# Minibinder design against UPF0235 protein M899_1125

The target is UPF0235 protein M899_1125 from Bacteriovorax sp. BSW11_IV.

Target sequence: MLAGHPEQIISFLTDKNLTIVNPKVEGNSLIMGIDLWAKPGSKKEKIVIGEQGELIVYISERPVEGKANVAITKYVARSLGVSPSSFVLDGGARSKFKRFKLIYTFTDHKNVDYYLEKLKKLFL

Starting binder: QEPRLSRDQANAYNAVLFEVLQAALPRLSEEARRSQREDFQRFRNLGAAREGGLSILTQEEAEERMRDILRRHTGLSDEEIERAVRRAARAAQ

Predicted structure:
């Protein structure tokens, strides 16, 4: 049985106005789709939730094909407390508007509370 | 028989539609913003790839839906709407 309840993550994100696409639980993982608007070449790096329900990701990496996508993946994954392999580009590789798959895998140490604390630091 | 859009082609329409809709946001009420968001999310979901890596939408279907959304949520003229549609089509090539 999962420690905590993964819908708490979904509730936190939707309470912050983030659109969550097709969330599902498979085994010990919560999987969802996230829309993302990339702003490469920014002076300061930050992640905010836009009015359209997208993640807006400001990164300093310039818009050189491929490099920005890697930088976005690493920055967002680190901020969420997941590995880069758990934040997977799913569409829009050559577009500022991108779709990602986000995978929360639950363990004894990385449980629902762990991920919620990361989310609170990011969005509160 | 018009082919179904690929994931990347559908995302090109998503990106242009998103940009044009976002320009209208400052003039919208909170309820109108919610309605716009719902229509965009429905459009994006319809364009999402299914089995085989293809959307259920053809180019013609995506463009007609895009026109309808732009008419509902922007003050754009028919000419401006067609310009946005052509921009999306070029981006999808």
């Amino acid at each position: 049985m999962l420690a905590g309840h993964p819908e708490q993550i979904i509730s936190f994100l939707t309470d912050k106005n983030l659109t969550i696409v097709n969330p599902k639980v498979e085994g010990n993982s919560l999987i969802m789709g996230i829309d993302l608007w990339a702003k490469p070449g920014s002076k300061k790096e930050k992640i905010v939730i836009g009015e359209q329900g997208e993640l807006i990701v400001y990164i300093s990496e310039r818009p050189v094909e491929g490099k920005a996508n890697v930088a976005i993946t690493k920055y967002v994954a680190r901020s969420l407390g997941v590995s880069p392999s758990s934040f997977v580009l799913d569409g829009g590789a050559r577009s500022k508007f991108k779709r990602f798959k986000l995978i929360y895998t639950f363990t004894d140490h990385k449980n629902v509370d762990y991920y919620l604390e990361k989310l609170k630091k990011l969005f509160l | 028989q018009e082919p179904r859009l690929s994931r990347d082609q559908a995302n090109a329409y998503n990106a242009v539609l998103f940009e044009v809709l976002q320009a209208a946001l400052p003039r919208l009420s909170e309820e109108a913003r919610r309605s716009q968001r719902e229509d965009f999310q429905r459009f994006r979901n319809l364009g999402a790839a299914r089995e085989g890596g293809l959307s259920i939408l053809t180019q013609e279907e995506a463009e007609e839906r895009m026109r309808d959304i732009l008419r509902r949520h922007t003050g754009l003229s028919d000419e401006e709407i067609e310009r946005a549609v052509r921009r999306a089509a070029r981006a999808a090539q």

All structures and binding effects here are model predictions, and experiments might show something different.

## The face around the target's Gln52, Phe97 and Thr19

Round 1 puts glutamine in place of Phe18, on the binder's first helix, where the ring rests against the target's Trp37, Gln52, Glu54 and Phe97. In terms of predicted binding, this makes the binder far inferior to the incumbent, the best design so far. The variant has no reliable docked position. A flexible, polar amide probably cannot fill this partly aromatic patch as the phenyl ring does.

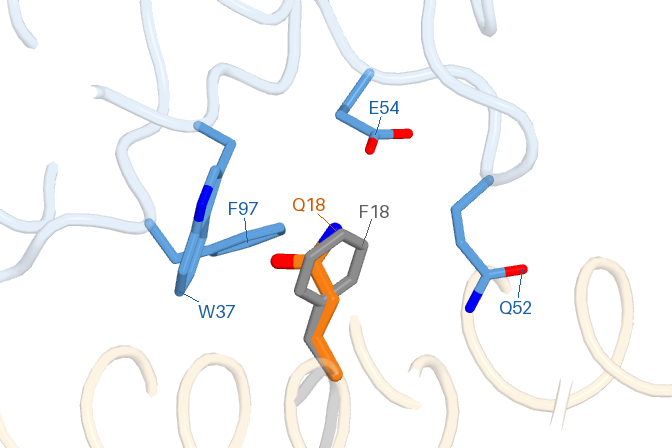
Glutamine in place of Phe18, overlaid on the earlier pose by the target's Trp37, Gln52, Glu54 and Phe97, with the old side chain gray, the new one orange and target residues blue. Throughout, dashed lines are the polar contacts of just the one model drawn; a bond that most other predictions lack is treated as absent in the text.

Round 2 tries glutamate in place of Gln41, which lies on the binder's second helix and leans on the target's Thr19. Predicted recognition of the target is much poorer, and the model finds no convincing placement. The shape barely changes, so the likely cause is the new negative charge near the target's Asp35, or the loss of a hydrogen-bond donor.

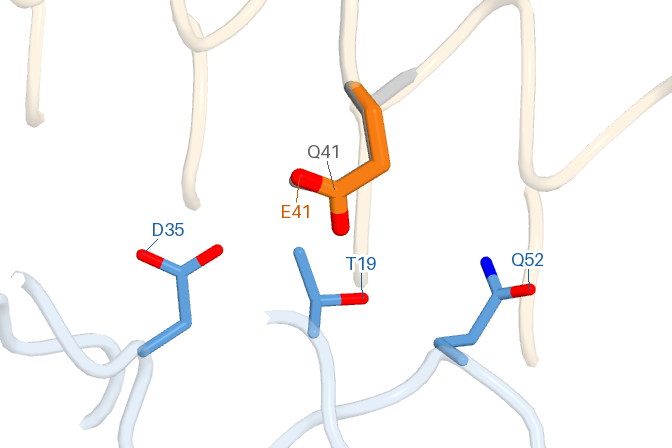
Glutamate in place of Gln41, overlaid on the earlier pose by the target's Thr19, Asp35 and Gln52.

Round 3 has methionine in place of Arg37. This second-helix arginine hydrogen-bonds to the target's Asn17, backbone included, and to Thr19, while lying against Asn17 and Gln52. In silico, affinity declines sharply relative to the incumbent, and the binding mode is uncertain. Methionine offers a long chain but no hydrogen-bond donors, which these polar loops seem to need.

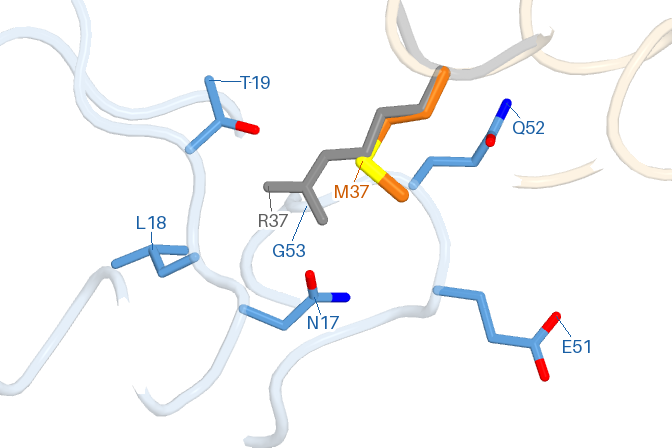
Methionine in place of Arg37, overlaid on the earlier pose by the target's Asn17, Thr19, Glu51 and Gln52.

Round 4 uses phenylalanine in place of Gln36, a second-helix residue hydrogen-bonded to the target's Gln52. After this mutation, the binder is expected to hold the target far more loosely than the incumbent does. No dependable complex emerges. The ring cannot replace the amide's hydrogen bond and may crowd the target's Gln52.

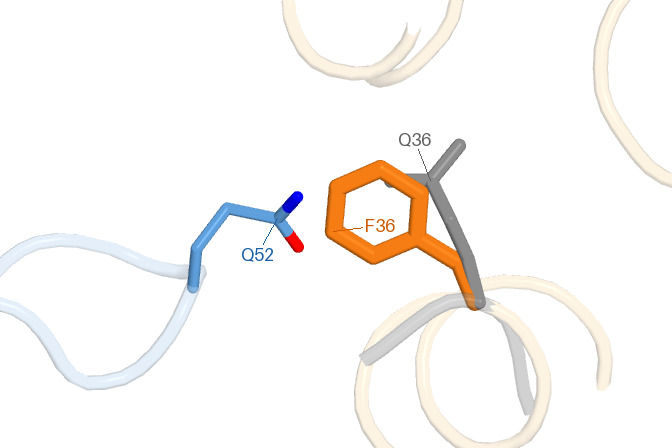
Phenylalanine in place of Gln36, overlaid on the earlier pose by the target's Gln52.

Round 5 puts tryptophan in place of Phe18, the ring that meets the target's Trp37, Gln52, Glu54 and Phe97. For binding, the model rates this variant far inferior to the incumbent and cannot dock it with confidence. Being aromatic is apparently not enough, and the larger indole may not fit the space.

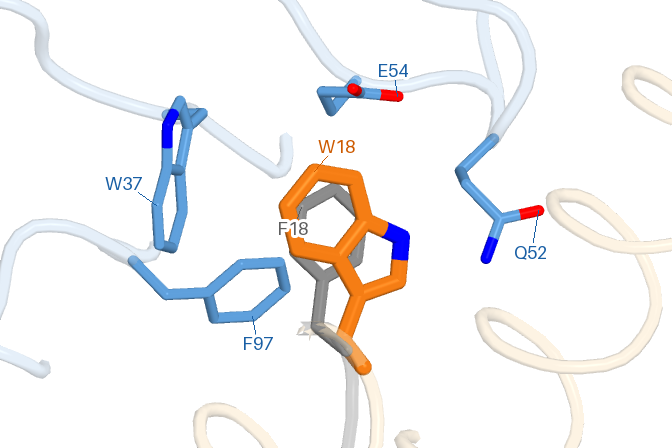
Tryptophan in place of Phe18, overlaid on the earlier pose by the target's Trp37, Gln52, Glu54 and Phe97.

Round 6 tries alanine in place of Leu21, a first-helix residue that only grazes the target's Gln52. Computed recognition is poorer, with no trustworthy bound arrangement. So faint a contact does not explain the loss, though the leucine may help hold the binder's helices in position.

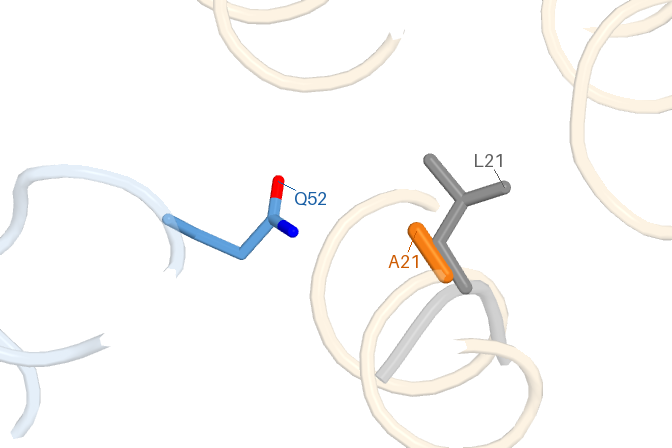
Alanine in place of Leu21, with the target's Gln52.

Round 7 has aspartate in place of Phe40, on the second helix, which leans against the target's Phe97. The variant's modelled affinity declines relative to the incumbent, and its placement is unresolved. The mutation probably trades useful ring-to-ring packing for an unwelcome charge between the target's Phe97 and Asp35.

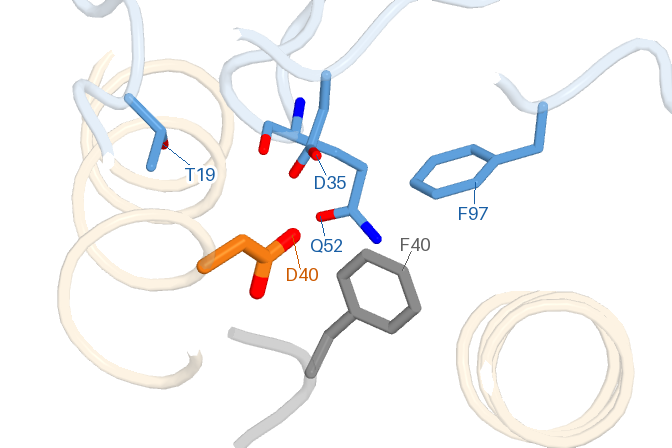
Aspartate in place of Phe40, overlaid on the earlier pose by the target's Thr19, Asp35, Gln52 and Phe97.

## Along the binder's first helix

Round 8 uses serine in place of Arg7. The arginine forms a salt bridge with the target's Asp90, hydrogen-bonds to that residue's backbone, and lies across Asp90 and Gly91. After this mutation, the binder is predicted to hold on far more tightly than the incumbent does, and the variant becomes the new incumbent.

Ser7 gives up the salt bridge but keeps the backbone hydrogen bond. The binder's Asp8 now bonds to the backbone of the target's Gly92, its Asn11 meets the target's Gly91, and its Leu25 reaches the target's Glu51, although its Arg37 loses the bond to the target's Thr19. A short polar side chain plausibly lets the helix settle against this glycine-rich stretch, which may be worth more than an exposed salt bridge.

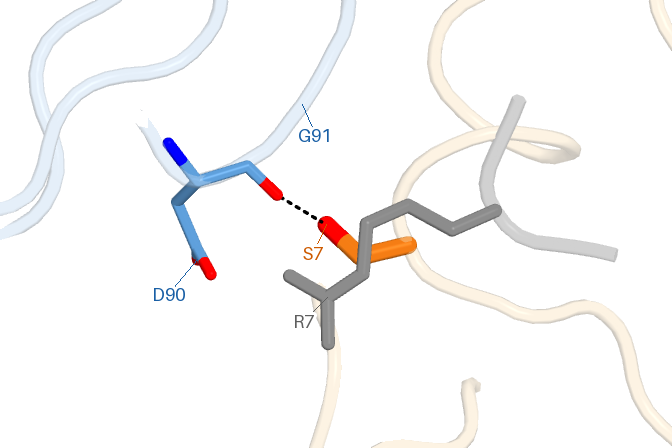
Serine in place of Arg7, with the target's Asp90 and Gly91.

Round 9, built on the Ser7 design, puts tyrosine in place of Leu21, which just brushes the target's Gln52. In terms of binding, the prediction makes this variant far inferior to the incumbent. Tyr21 has equally little contact. The binder's Gln22 gains a hydrogen bond to the target's Gln52, but its Leu25 loses touch with the target's Glu51 and Gln52. Since alanine also loses ground, leucine may be the size that best positions its neighbours.

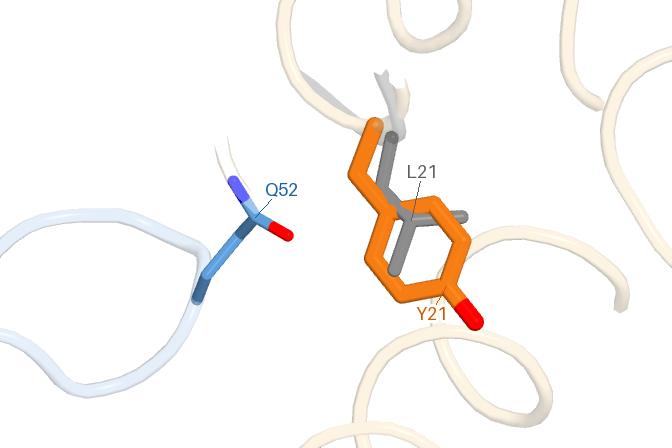
Tyrosine in place of Leu21, with the target's Gln52.

Round 10 tries isoleucine in place of Ala15, whose methyl group sits against the target's Phe97 in the incumbent. Predicted recognition is much poorer. Ile15 still touches that ring, but the binder shifts. Its Ser7 and Asp8 lose their hydrogen bonds to the target's backbone at Asp90 and Gly92, and its Asn11 leaves the target's Gly91 and bonds to Ser95. The added bulk likely wedges the helix out of its close fit.

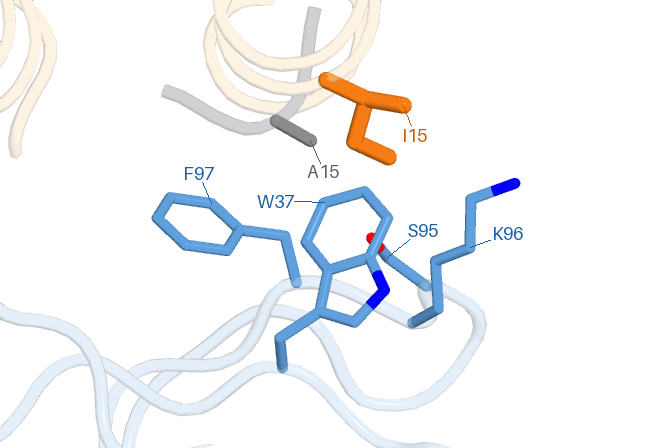
Isoleucine in place of Ala15, with the target's Trp37, Ser95, Lys96 and Phe97.

## Opposite the target's Asp35

Round 11 has histidine in place of Arg44, on the second helix. In the incumbent, this arginine forms a salt bridge with the target's Asp35, hydrogen-bonds to Thr19 and the Gln52 backbone, and rests on Thr19 and Phe97. In silico, affinity falls steeply.

His44 hydrogen-bonds to the target's Asp35 and Arg99 and lies against the latter. The binder's Gln22 picks up contact with the target's Gln52, but its Asn11 leaves the target's Gly91 and its Arg33 loses a salt bridge to the target's Glu51. Shorter and mostly neutral, histidine probably lacks the reach and charge to tie this site together.

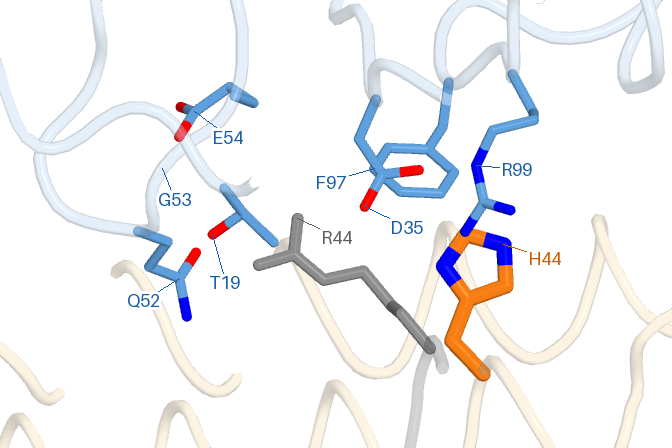
Histidine in place of Arg44, with the target's Thr19, Asp35, Gln52, Phe97 and Arg99.

Round 12 uses glutamate in place of Arg44, the same partner of the target's Asp35, Thr19, Gln52 and Phe97. The binder is then expected to hold on far more loosely than the incumbent, and no credible docking is found. Charge reversal likely turns attraction to the target's Asp35 into repulsion, for which the target's nearby Arg99 does not seem to compensate.

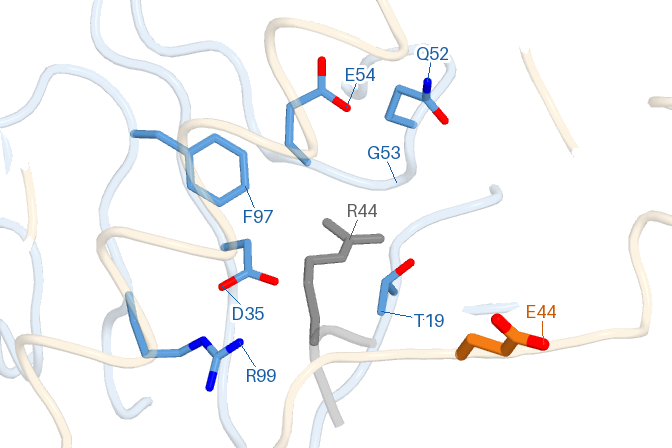
Glutamate in place of Arg44, overlaid on the earlier pose by the target's Thr19, Asp35, Gln52, Phe97 and Arg99.

## The target's Phe97 patch and the edges of the site

Round 13 puts asparagine in place of Ala15, the methyl against the target's Phe97. For predicted binding, this leaves the binder far inferior to the incumbent, without a well-defined bound position. Polar asparagine and nonpolar isoleucine both fare badly, which points to a shortage of room.

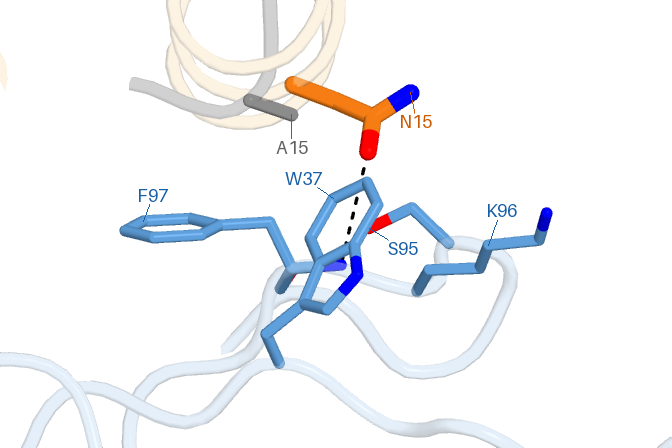
Asparagine in place of Ala15, with the target's Trp37, Ser95, Lys96 and Phe97.

Round 14 tries valine in place of Ser7, which hydrogen-bonds to the backbone of the target's Asp90. Modelled recognition is poorer. Val7 only skims that aspartate. The binder's Arg50 gains a salt bridge to it, but the binder's Asn11, Leu25 and Arg44 lose packing against the target's Gly91, Gln52 and Thr19, respectively. Compactness alone seems insufficient, and the serine's hydroxyl probably matters too.

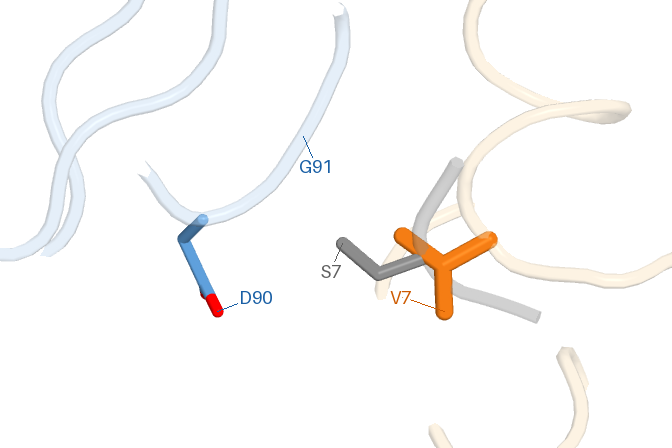
Valine in place of Ser7, with the target's Asp90 and Gly91.

Round 15 has glutamine in place of Asn45, a second-helix residue that scarcely reaches the target's Ile20, Val21 and Asn22. In silico, affinity improves over the incumbent, and the mutation is carried forward alongside Ser7.

Gln45 hydrogen-bonds to the backbone of the target's Ile20 and lies against Val21. The binder's Gln41 also gains a hydrogen bond to the target's Thr19. One extra methylene apparently brings the amide within reach of the target's backbone. The gain comes even though the binder's own Glu51 moves near the target's like-charged Glu26.

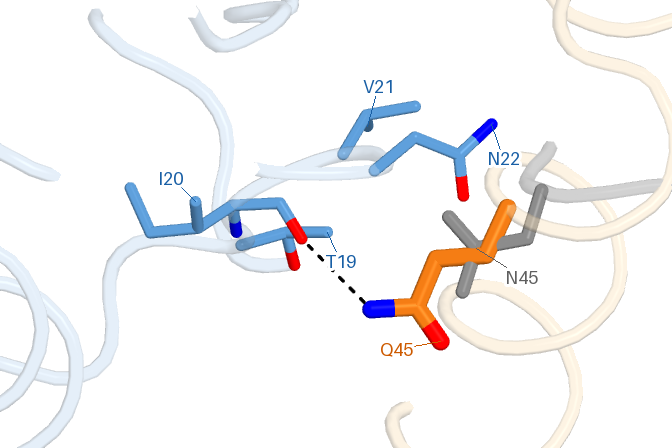
Glutamine in place of Asn45, with the target's Thr19, Ile20, Val21 and Asn22.

Round 16 uses asparagine in place of Phe18, which still sits on the target's Trp37, Gln52, Glu54 and Phe97. The predicted grip is far looser than the incumbent's, and the model settles on no clear complex. Like glutamine, asparagine probably leaves the patch poorly covered.

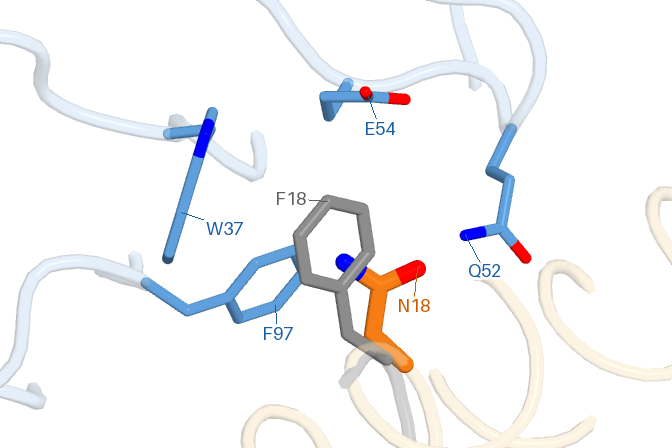
Asparagine in place of Phe18, overlaid on the earlier pose by the target's Trp37, Gln52, Glu54 and Phe97.

## The complex as a whole

The best design carries serine in place of Arg7 and glutamine in place of Asn45. Its interface is modelled with confidence, and it is predicted to bind far better than the starting binder.

Final binder: QEPRLSSDQANAYNAVLFEVLQAALPRLSEEARRSQREDFQRFRQLGAAREGGLSILTQEEAEERMRDILRRHTGLSDEEIERAVRRAARAAQ

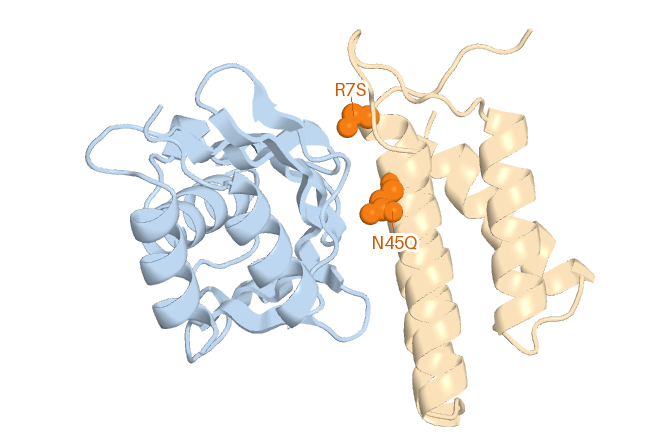
The final complex, with the target pale blue, the binder pale orange and the side chains that differ from the start as orange spheres.

On the binder's first helix, the predictions favor a close fit. Phenylalanine at position 18 suits the target's Trp37, Gln52, Glu54 and Phe97 better than either amide or the larger tryptophan. Position 15 favors tiny alanine against the target's Phe97, and position 21 favors leucine despite little direct contact. At position 7, a small hydrogen-bonding serine suits the target's Asp90 and the adjoining glycines better than arginine or valine.

On the second helix, they mainly favor long hydrogen-bond donors: Gln36 facing the target's Gln52, Arg37 facing Asn17, Gln41 facing Thr19, Arg44 pairing with Asp35, and Gln45 reaching the Ile20 backbone. The binder's Phe40 adds nonpolar packing among them. The predictions argue against acidic residues at binder positions 40, 41 and 44, nonpolar replacements at 36 and 37, and added bulk at 15, 18 and 21.